Student: The target is the SprT-like domain-containing protein from Rhizobium rosettiformans, with this sequence: MSETKRKQRKKNADKVRWLDQGWQPVFIGFCPSQKAWDREMKRLGITPPEPYPTTAGRMTTFDYKGSKTVCLVTIQDGCEKEHSLSEIIGLIVHEAMHVWQRILLDIGEHDGASMELEAYAMQQIVMMLMNAFEETRGLPKA

The starting nanobody is: EVQLVESGGGLVQAGGSLRLSCVASGITLEGSMLAWYRQPPGNERDWVAVIFETDALRADSVKGRFTVSRDNAKNTLYLQMNSLEPEDTATYYCWDIKAQIWGQGTLVTVSS

Computed backbone of the complex, before any changes:
């Protein structure tokens, strides 16, 4: 791993990484650190601030000024040093499913989407979250 | 080089219908997840619908009135808008999620 990528990863971890490449009418972000969480709580005006999650994975939602839902995904600090790639992928898939469930709720789809649309939507959310995780936290070695 | 071009917008009275087209060049729409958005005057861009193959999801505000479809042979995405309301007034955009490109938009004005 080049020093340039390592330095950029550390800078990327100072703020939420927004998944702005999808169609979904919610804000989806990966929050890689306590520092990023604290910054985002201030930006959203959350008073008192929601505590930074310490669970293995979590999807937390906020309502932003009557506009859209904000979905923040967190993965436990240090997880990339203690878990295999497959375990981290499993956590991200779990939280991506919660993001998808919230999207369906927000757009009024009580019976869900078609099988293929849902599969493709999940694929995109998982890919974007995995990319954000790698850009901020790195991946465990094989 | 890769372009999406929306057309079919215009002035229509409430209760009327319009069909918008989005023609792609330089990219094949088949196999892409495609979306319609709209931006009302002075407001943020809002999601209207998404389609993958023949399966679509639509915003609550347009369910029962708008239909999304596509013609792969013509490389074109459609938005059929029926029972139009003044609140539907906006510039309508198509978006190809895979290519991450937007069209230039087509203005729809619904008068009461």
């Amino acid at each position: 791993m080049s020093e340039t990528k390592r330095k950029q990863r550390k800078k990327n971890a100072d703020k939420v990484r927004w998944l702005d490449q999808g169609w979904q009418p919610v804000f989806i972000g990966f929050c890689p650190s306590q520092k990023a969480w604290d910054r985002e709580m201030k930006r959203l005006g959350i008073t008192p601030p929601e505590p930074y999650p310490t669970t293995a994975g979590r999807m937390t939602t906020f309502d932003y000024k009557g506009s859209k839902t904000v979905c923040l995904v967190t993965i436990q600090d240090g997880c990339e040093k203690e878990h295999s790639l497959s375990e981290i992928i499993g956590l991200i898939v779990h939280e991506a499913m919660h993001v998808w469930q919230r999207i369906l709720l927000d757009i009024g789809e009580h019976d869900g989407a078609s099988m293929e649309l849902e599969a493709y939507a999940m694929q995109q959310i998982v890919m974007m979250l995995m990319n954000a995780f790698e850009e901020t936290r790195g991946l465990p070695k094989a | 080089e890769v372009q999406l071009v929306e057309s079919g917008g215009g002035l229509v009275q409430a209760g009327g219908s319009l069909r918008l087209s989005c023609v792609a060049s330089g990219i094949t729409l088949e196999g892409s997840m495609l979306a319609w958005y709209r931006q009302p005057p002075g407001n943020e861009r809002d999601w209207v619908a998404v389609i993958f193959e023949t399966d679509a999801l639509r915003a609550d505000s347009v369910k029962g009135r708008f239909t999304v479809s596509r013609d792969n042979a013509k490389n074109t995405l459609y938005l059929q808008m029926n029972s139009l309301e003044p609140e539907d007034t906006a510039t309508y955009y198509c978006w190809d999620i895979k290519a991450q490109i937007w069209g230039q938009g087509t203005l729809v004005t619904v008068s009461s």

Tutor: All structures and binding effects discussed here are inferred by computation, not observed.

Student: Numbering sequentially along each chain, what does phenylalanine in place of the binder's Val50 do?

Tutor: It is predicted to weaken binding greatly. Val50, in CDR2, rests against the target's Trp23, whereas the variant has no reliable bound arrangement. The ring probably needs more room than is available. The starting design remains the parent sequence.

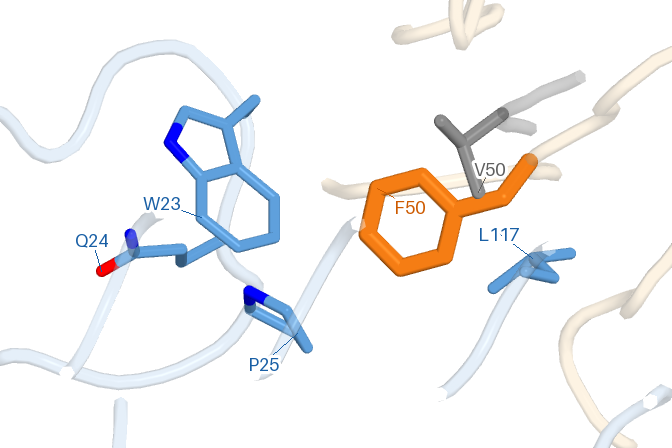
Phenylalanine in place of Val50 near target Trp23 and Leu117, with the old side chain gray, the new one orange and target residues blue. Each close-up shows one of several predicted models, with close polar atoms joined by dashes; only those that persist from model to model count as bonds in the text.

Student: And threonine in place of Val50?

Tutor: This is predicted to be harmless, with no gain, so it is not adopted. Threonine is about valine's size and still meets the target's Trp23, suggesting that fit matters more here than strict hydrophobicity. Elsewhere, binder Phe52 reaches target Leu117, and binder Ile97 trades Trp23 for Gln124.

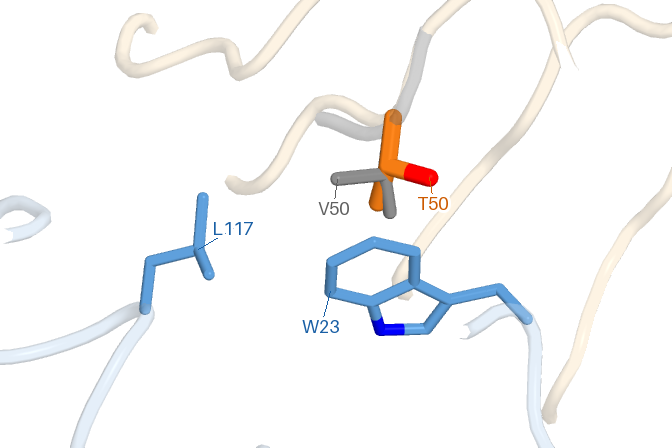
Threonine in place of Val50, with target Trp23 and Leu117.

Student: What about arginine in place of Gln100, in CDR3?

Tutor: The predicted effect is negative. Glutamine lies against the target's Gln21 and hydrogen-bonds to its backbone. Arginine still forms a hydrogen bond with that residue but loses the packing, and binder Trp95 leaves target Trp23. The longer side chain may sit less snugly.

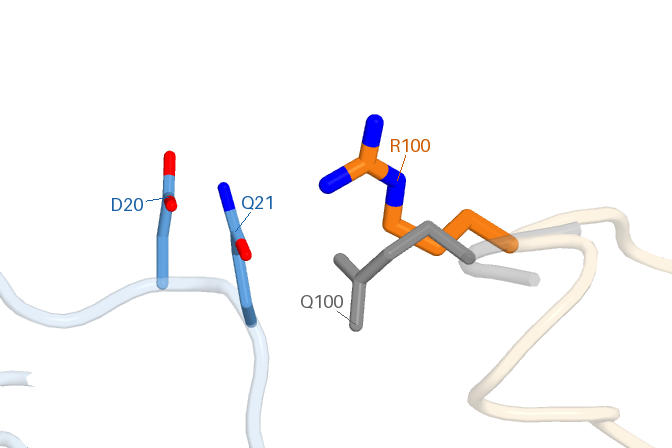
Arginine in place of Gln100, with target Asp20 and Gln21.

Student: How does isoleucine in place of Leu57 fare?

Tutor: It is predicted to weaken binding. This CDR2 leucine nestles among the target's Trp23, Trp100, Ile107, Glu109, Ala113 and Leu117, a largely hydrophobic patch. Isoleucine loses the tryptophans and keeps the rest, perhaps because branching nearer the backbone changes its reach.

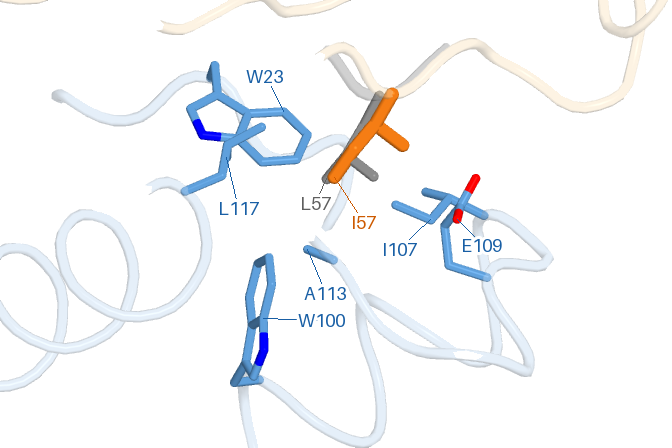
Isoleucine in place of Leu57, with target Trp23, Trp100, Ile107 and Leu117.

Student: Suppose the round puts serine in place of Gln100.

Tutor: That is predicted to be harmful. Serine only grazes the target's Gln21, the backbone hydrogen bond disappears, and binder Ile97 loses target Trp23. Taken with arginine, this suggests that glutamine has a suitable length as well as a suitable polar group.

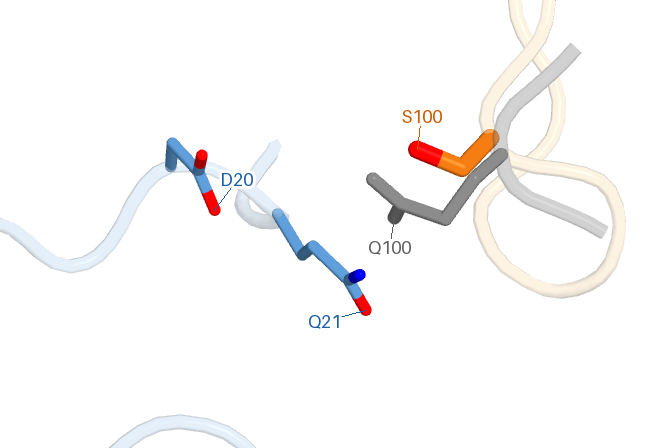
Serine in place of Gln100, with target Asp20 and Gln21.

Student: What happens with methionine in place of Ala35, in CDR1?

Tutor: The predicted effect is strongly negative. Alanine hardly reaches the target's Trp23, and methionine does press against it. But binder Trp47 loses target Pro25, binder Leu57 loses Trp23, and binder Gln100 loses its hydrogen bond to Gln21. The added bulk seems to displace the surrounding interface.

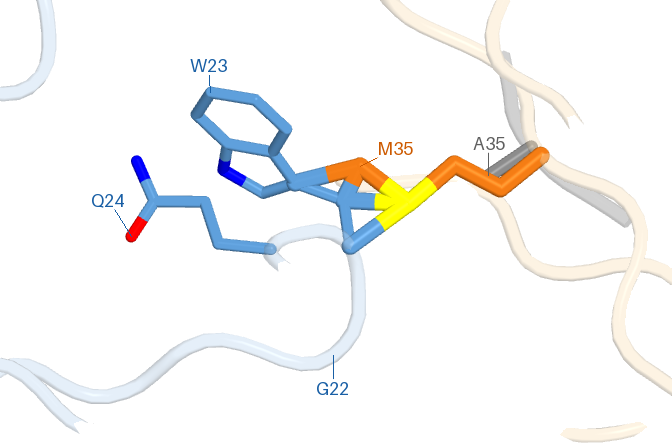
Methionine in place of Ala35, with target Gly22, Trp23 and Gln24.

Student: And glutamate in place of Leu57?

Tutor: It is predicted to weaken binding severely, and the model finds no convincing placement for the nanobody. Leucine's hydrophobic patch would probably be a poor home for a carboxylate, especially beside the target's negatively charged Glu109.

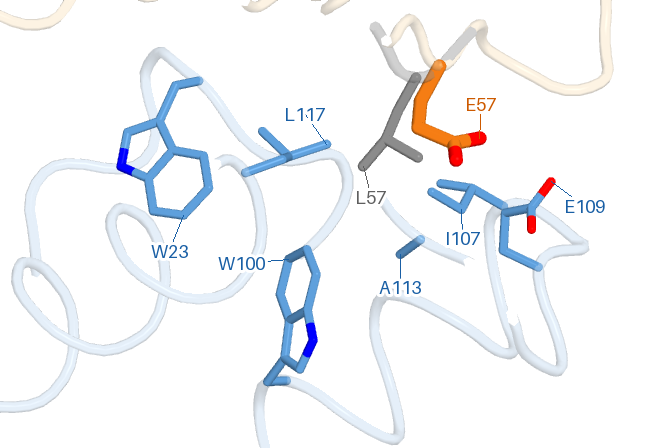
Glutamate in place of Leu57, with target Trp23, Ile107, Glu109 and Leu117.

Student: What does leucine in place of Phe52 do?

Tutor: The predicted effect is neutral, so the parent sequence stands. Phenylalanine, in CDR2, leans on the target's Glu116 and Tyr120. Leucine keeps both and adds Leu117, so a nonpolar side chain apparently serves here without being aromatic.

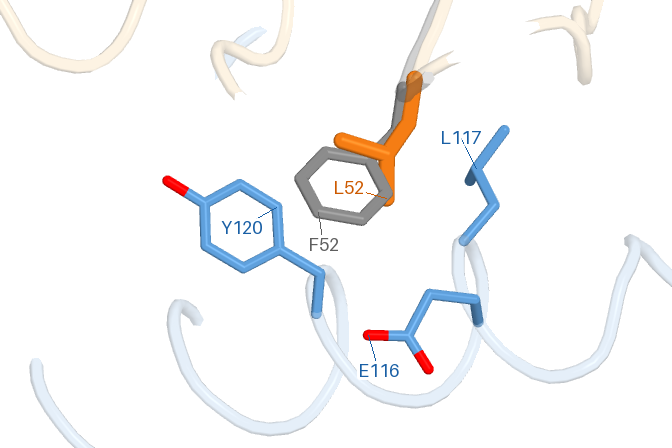
Leucine in place of Phe52, with target Glu116, Leu117 and Tyr120.

Student: How about leucine in place of Asp55, also in CDR2?

Tutor: That is predicted to be very harmful. Aspartate hydrogen-bonds to the target's Ser114 and lies against Ser114 and Leu117. With leucine, the modelled complex is too uncertain to interpret, though this spot may accommodate hydrophobic bulk poorly.

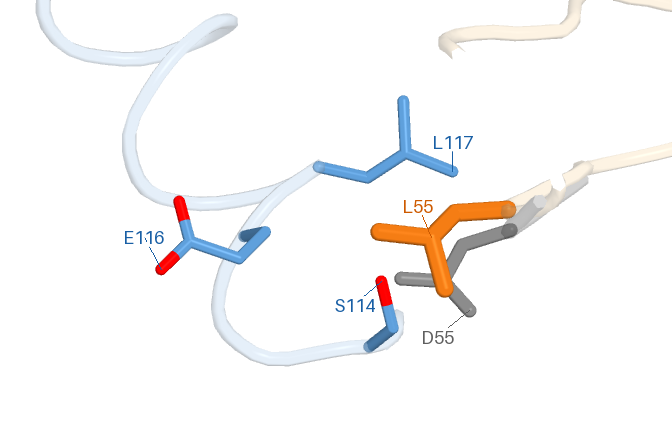
Leucine in place of Asp55, with target Ser114, Glu116 and Leu117.

Student: And tyrosine in place of Asp55?

Tutor: It is predicted to weaken binding, though less than leucine. Tyrosine covers the target's Ser114, Glu116 and Leu117 without the hydrogen bond. Touching more of the target brings no benefit here, and the contacts alone do not establish why.

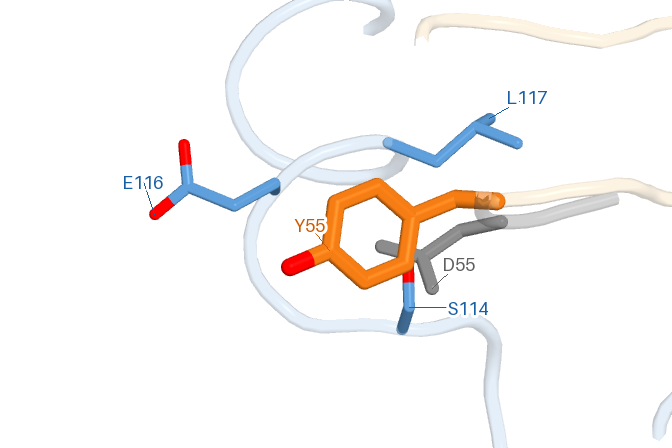
Tyrosine in place of Asp55, with target Ser114, Glu116 and Leu117.

Student: What comes of tryptophan in place of Leu57?

Tutor: A large negative effect is predicted. Leucine's contacts give way to a complex with no dependable arrangement. Tryptophan is hydrophobic too, but its rigid double ring is probably too big for the space between the target's Ile107 and Leu117.

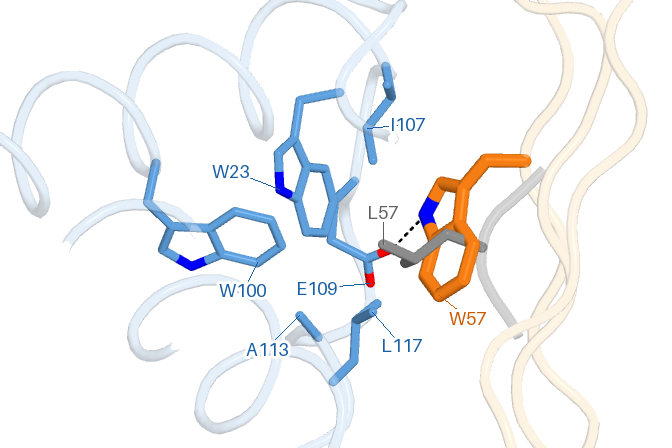
Tryptophan in place of Leu57, with target Trp23, Trp100, Ile107 and Leu117.

Student: What about alanine in place of Ile97, in CDR3?

Tutor: The substitution is predicted to be harmless but no improvement, and is left behind. Isoleucine touches the target's Trp23, while alanine makes no lasting contact, and binder Phe52 picks up target Leu117. Isoleucine's packing seems to contribute little.

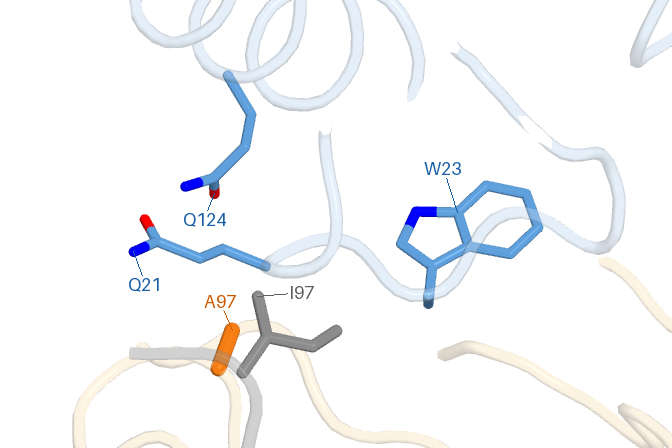
Alanine in place of Ile97, with target Gln21, Trp23 and Gln124.

Student: And valine in place of Asp55?

Tutor: It is predicted to weaken binding sharply. Valine keeps contact with the target's Ser114 but loses the hydrogen bond and Leu117. Its branching may also strain the binder's loop, another sign that hydrophobic bulk suits this position poorly.

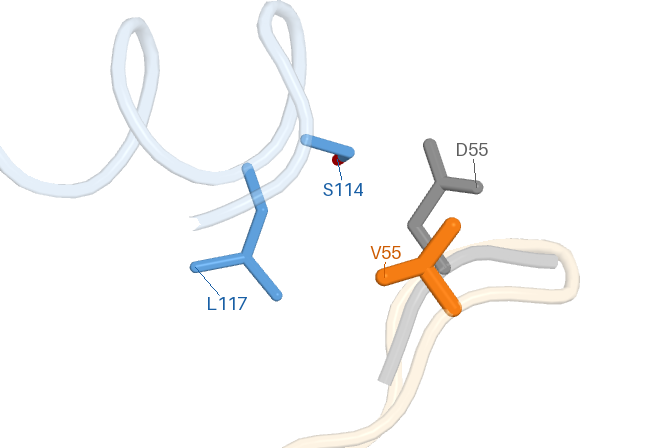
Valine in place of Asp55, with target Ser114 and Leu117.

Student: How does glutamine in place of Ile97 fare?

Tutor: It is predicted to strengthen binding, and this variant becomes the parent sequence. Instead of simply touching the target's Trp23, glutamine hydrogen-bonds to its backbone and rests on Gly22. Binder Phe52 gains target Leu117, but that also happens with alanine, so the amide's fit against the target loop is the likelier cause.

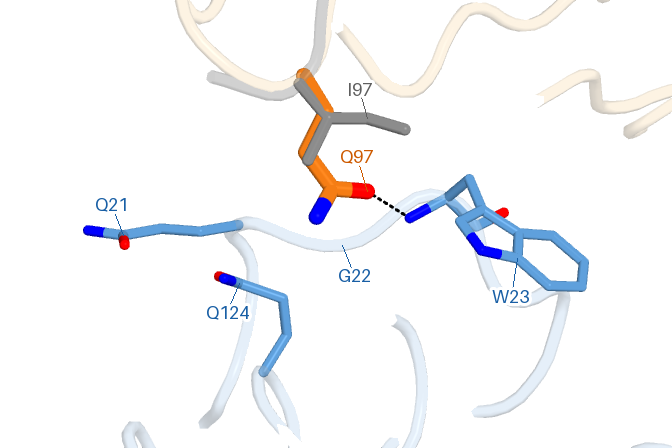
Glutamine in place of Ile97, with target Gln21, Gly22 and Trp23.

Student: On that parent sequence, what does glycine in place of Asp55 do?

Tutor: It is predicted to be helpful, and is carried forward with Gln97. Glycine gives up the hydrogen bond and only brushes the target's Ser114 and Leu117. Binder Glu53 now meets target Glu116, and binder Met33 loses Leu117. These contacts do not readily explain the gain. Glycine may let the loop adopt a backbone shape that aspartate tolerates and leucine, valine and tyrosine resist.

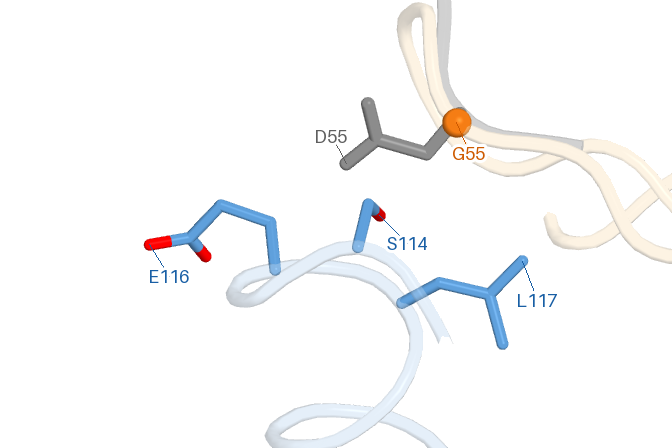
Glycine in place of Asp55, with target Ser114, Glu116 and Leu117.

Student: And tyrosine in place of Leu57?

Tutor: The predicted effect is strongly negative, so leucine stays. In this parent sequence it contacts the target's Trp23, Ile107, Glu109, Ala113 and Leu117, while tyrosine yields no trustworthy bound structure. As with tryptophan, the ring probably does not fit.

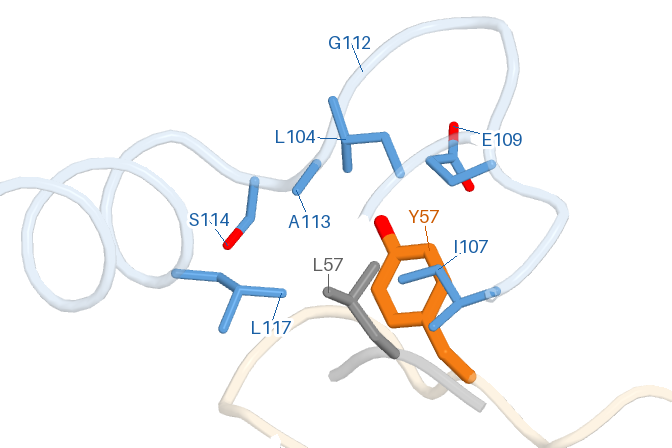
Tyrosine in place of Leu57, with target Ile107, Glu109, Ala113 and Leu117.

Student: Which design is best overall?

Tutor: The one with glycine in place of Asp55 and glutamine in place of Ile97. It is predicted to bind better than the starting design, with moderate confidence in its modelled interface. Its sequence is: EVQLVESGGGLVQAGGSLRLSCVASGITLEGSMLAWYRQPPGNERDWVAVIFETGALRADSVKGRFTVSRDNAKNTLYLQMNSLEPEDTATYYCWDQKAQIWGQGTLVTVSS

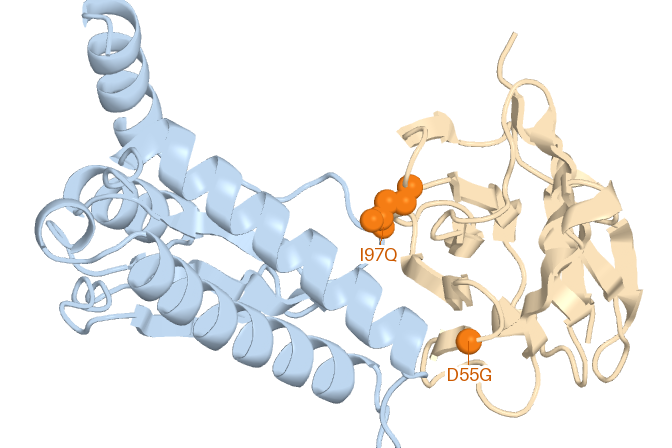
The whole final complex, with the target pale blue, the binder pale orange and the side chains that differ from the start as orange spheres.

Student: What does this target want from a binder?

Tutor: The predictions favor a close fit around the target's Trp23, which binder Met33, Trp47, Val50, Leu57 and Trp95 surround. Position 57 does best with leucine, which also reaches target Ile107 and Leu117. Position 50 suits valine or threonine, position 35 is better left small, and position 52 accepts phenylalanine or leucine against target Tyr120.

They also favor hydrogen bonds to the target's backbone, from binder Gln97 to Trp23 and from Gln100 to Gln21. Binder Tyr37 bonds to the backbone of Trp23 too, and Lys63 to that of Ile107 and Gly108 while forming a salt bridge with Glu109, though neither binder residue is varied here.

At binder position 55, the predictions prefer glycine. They disfavor hydrophobic bulk there, larger side chains at 35 and 50, rings, negative charge or isoleucine at 57, and arginine or serine at 100.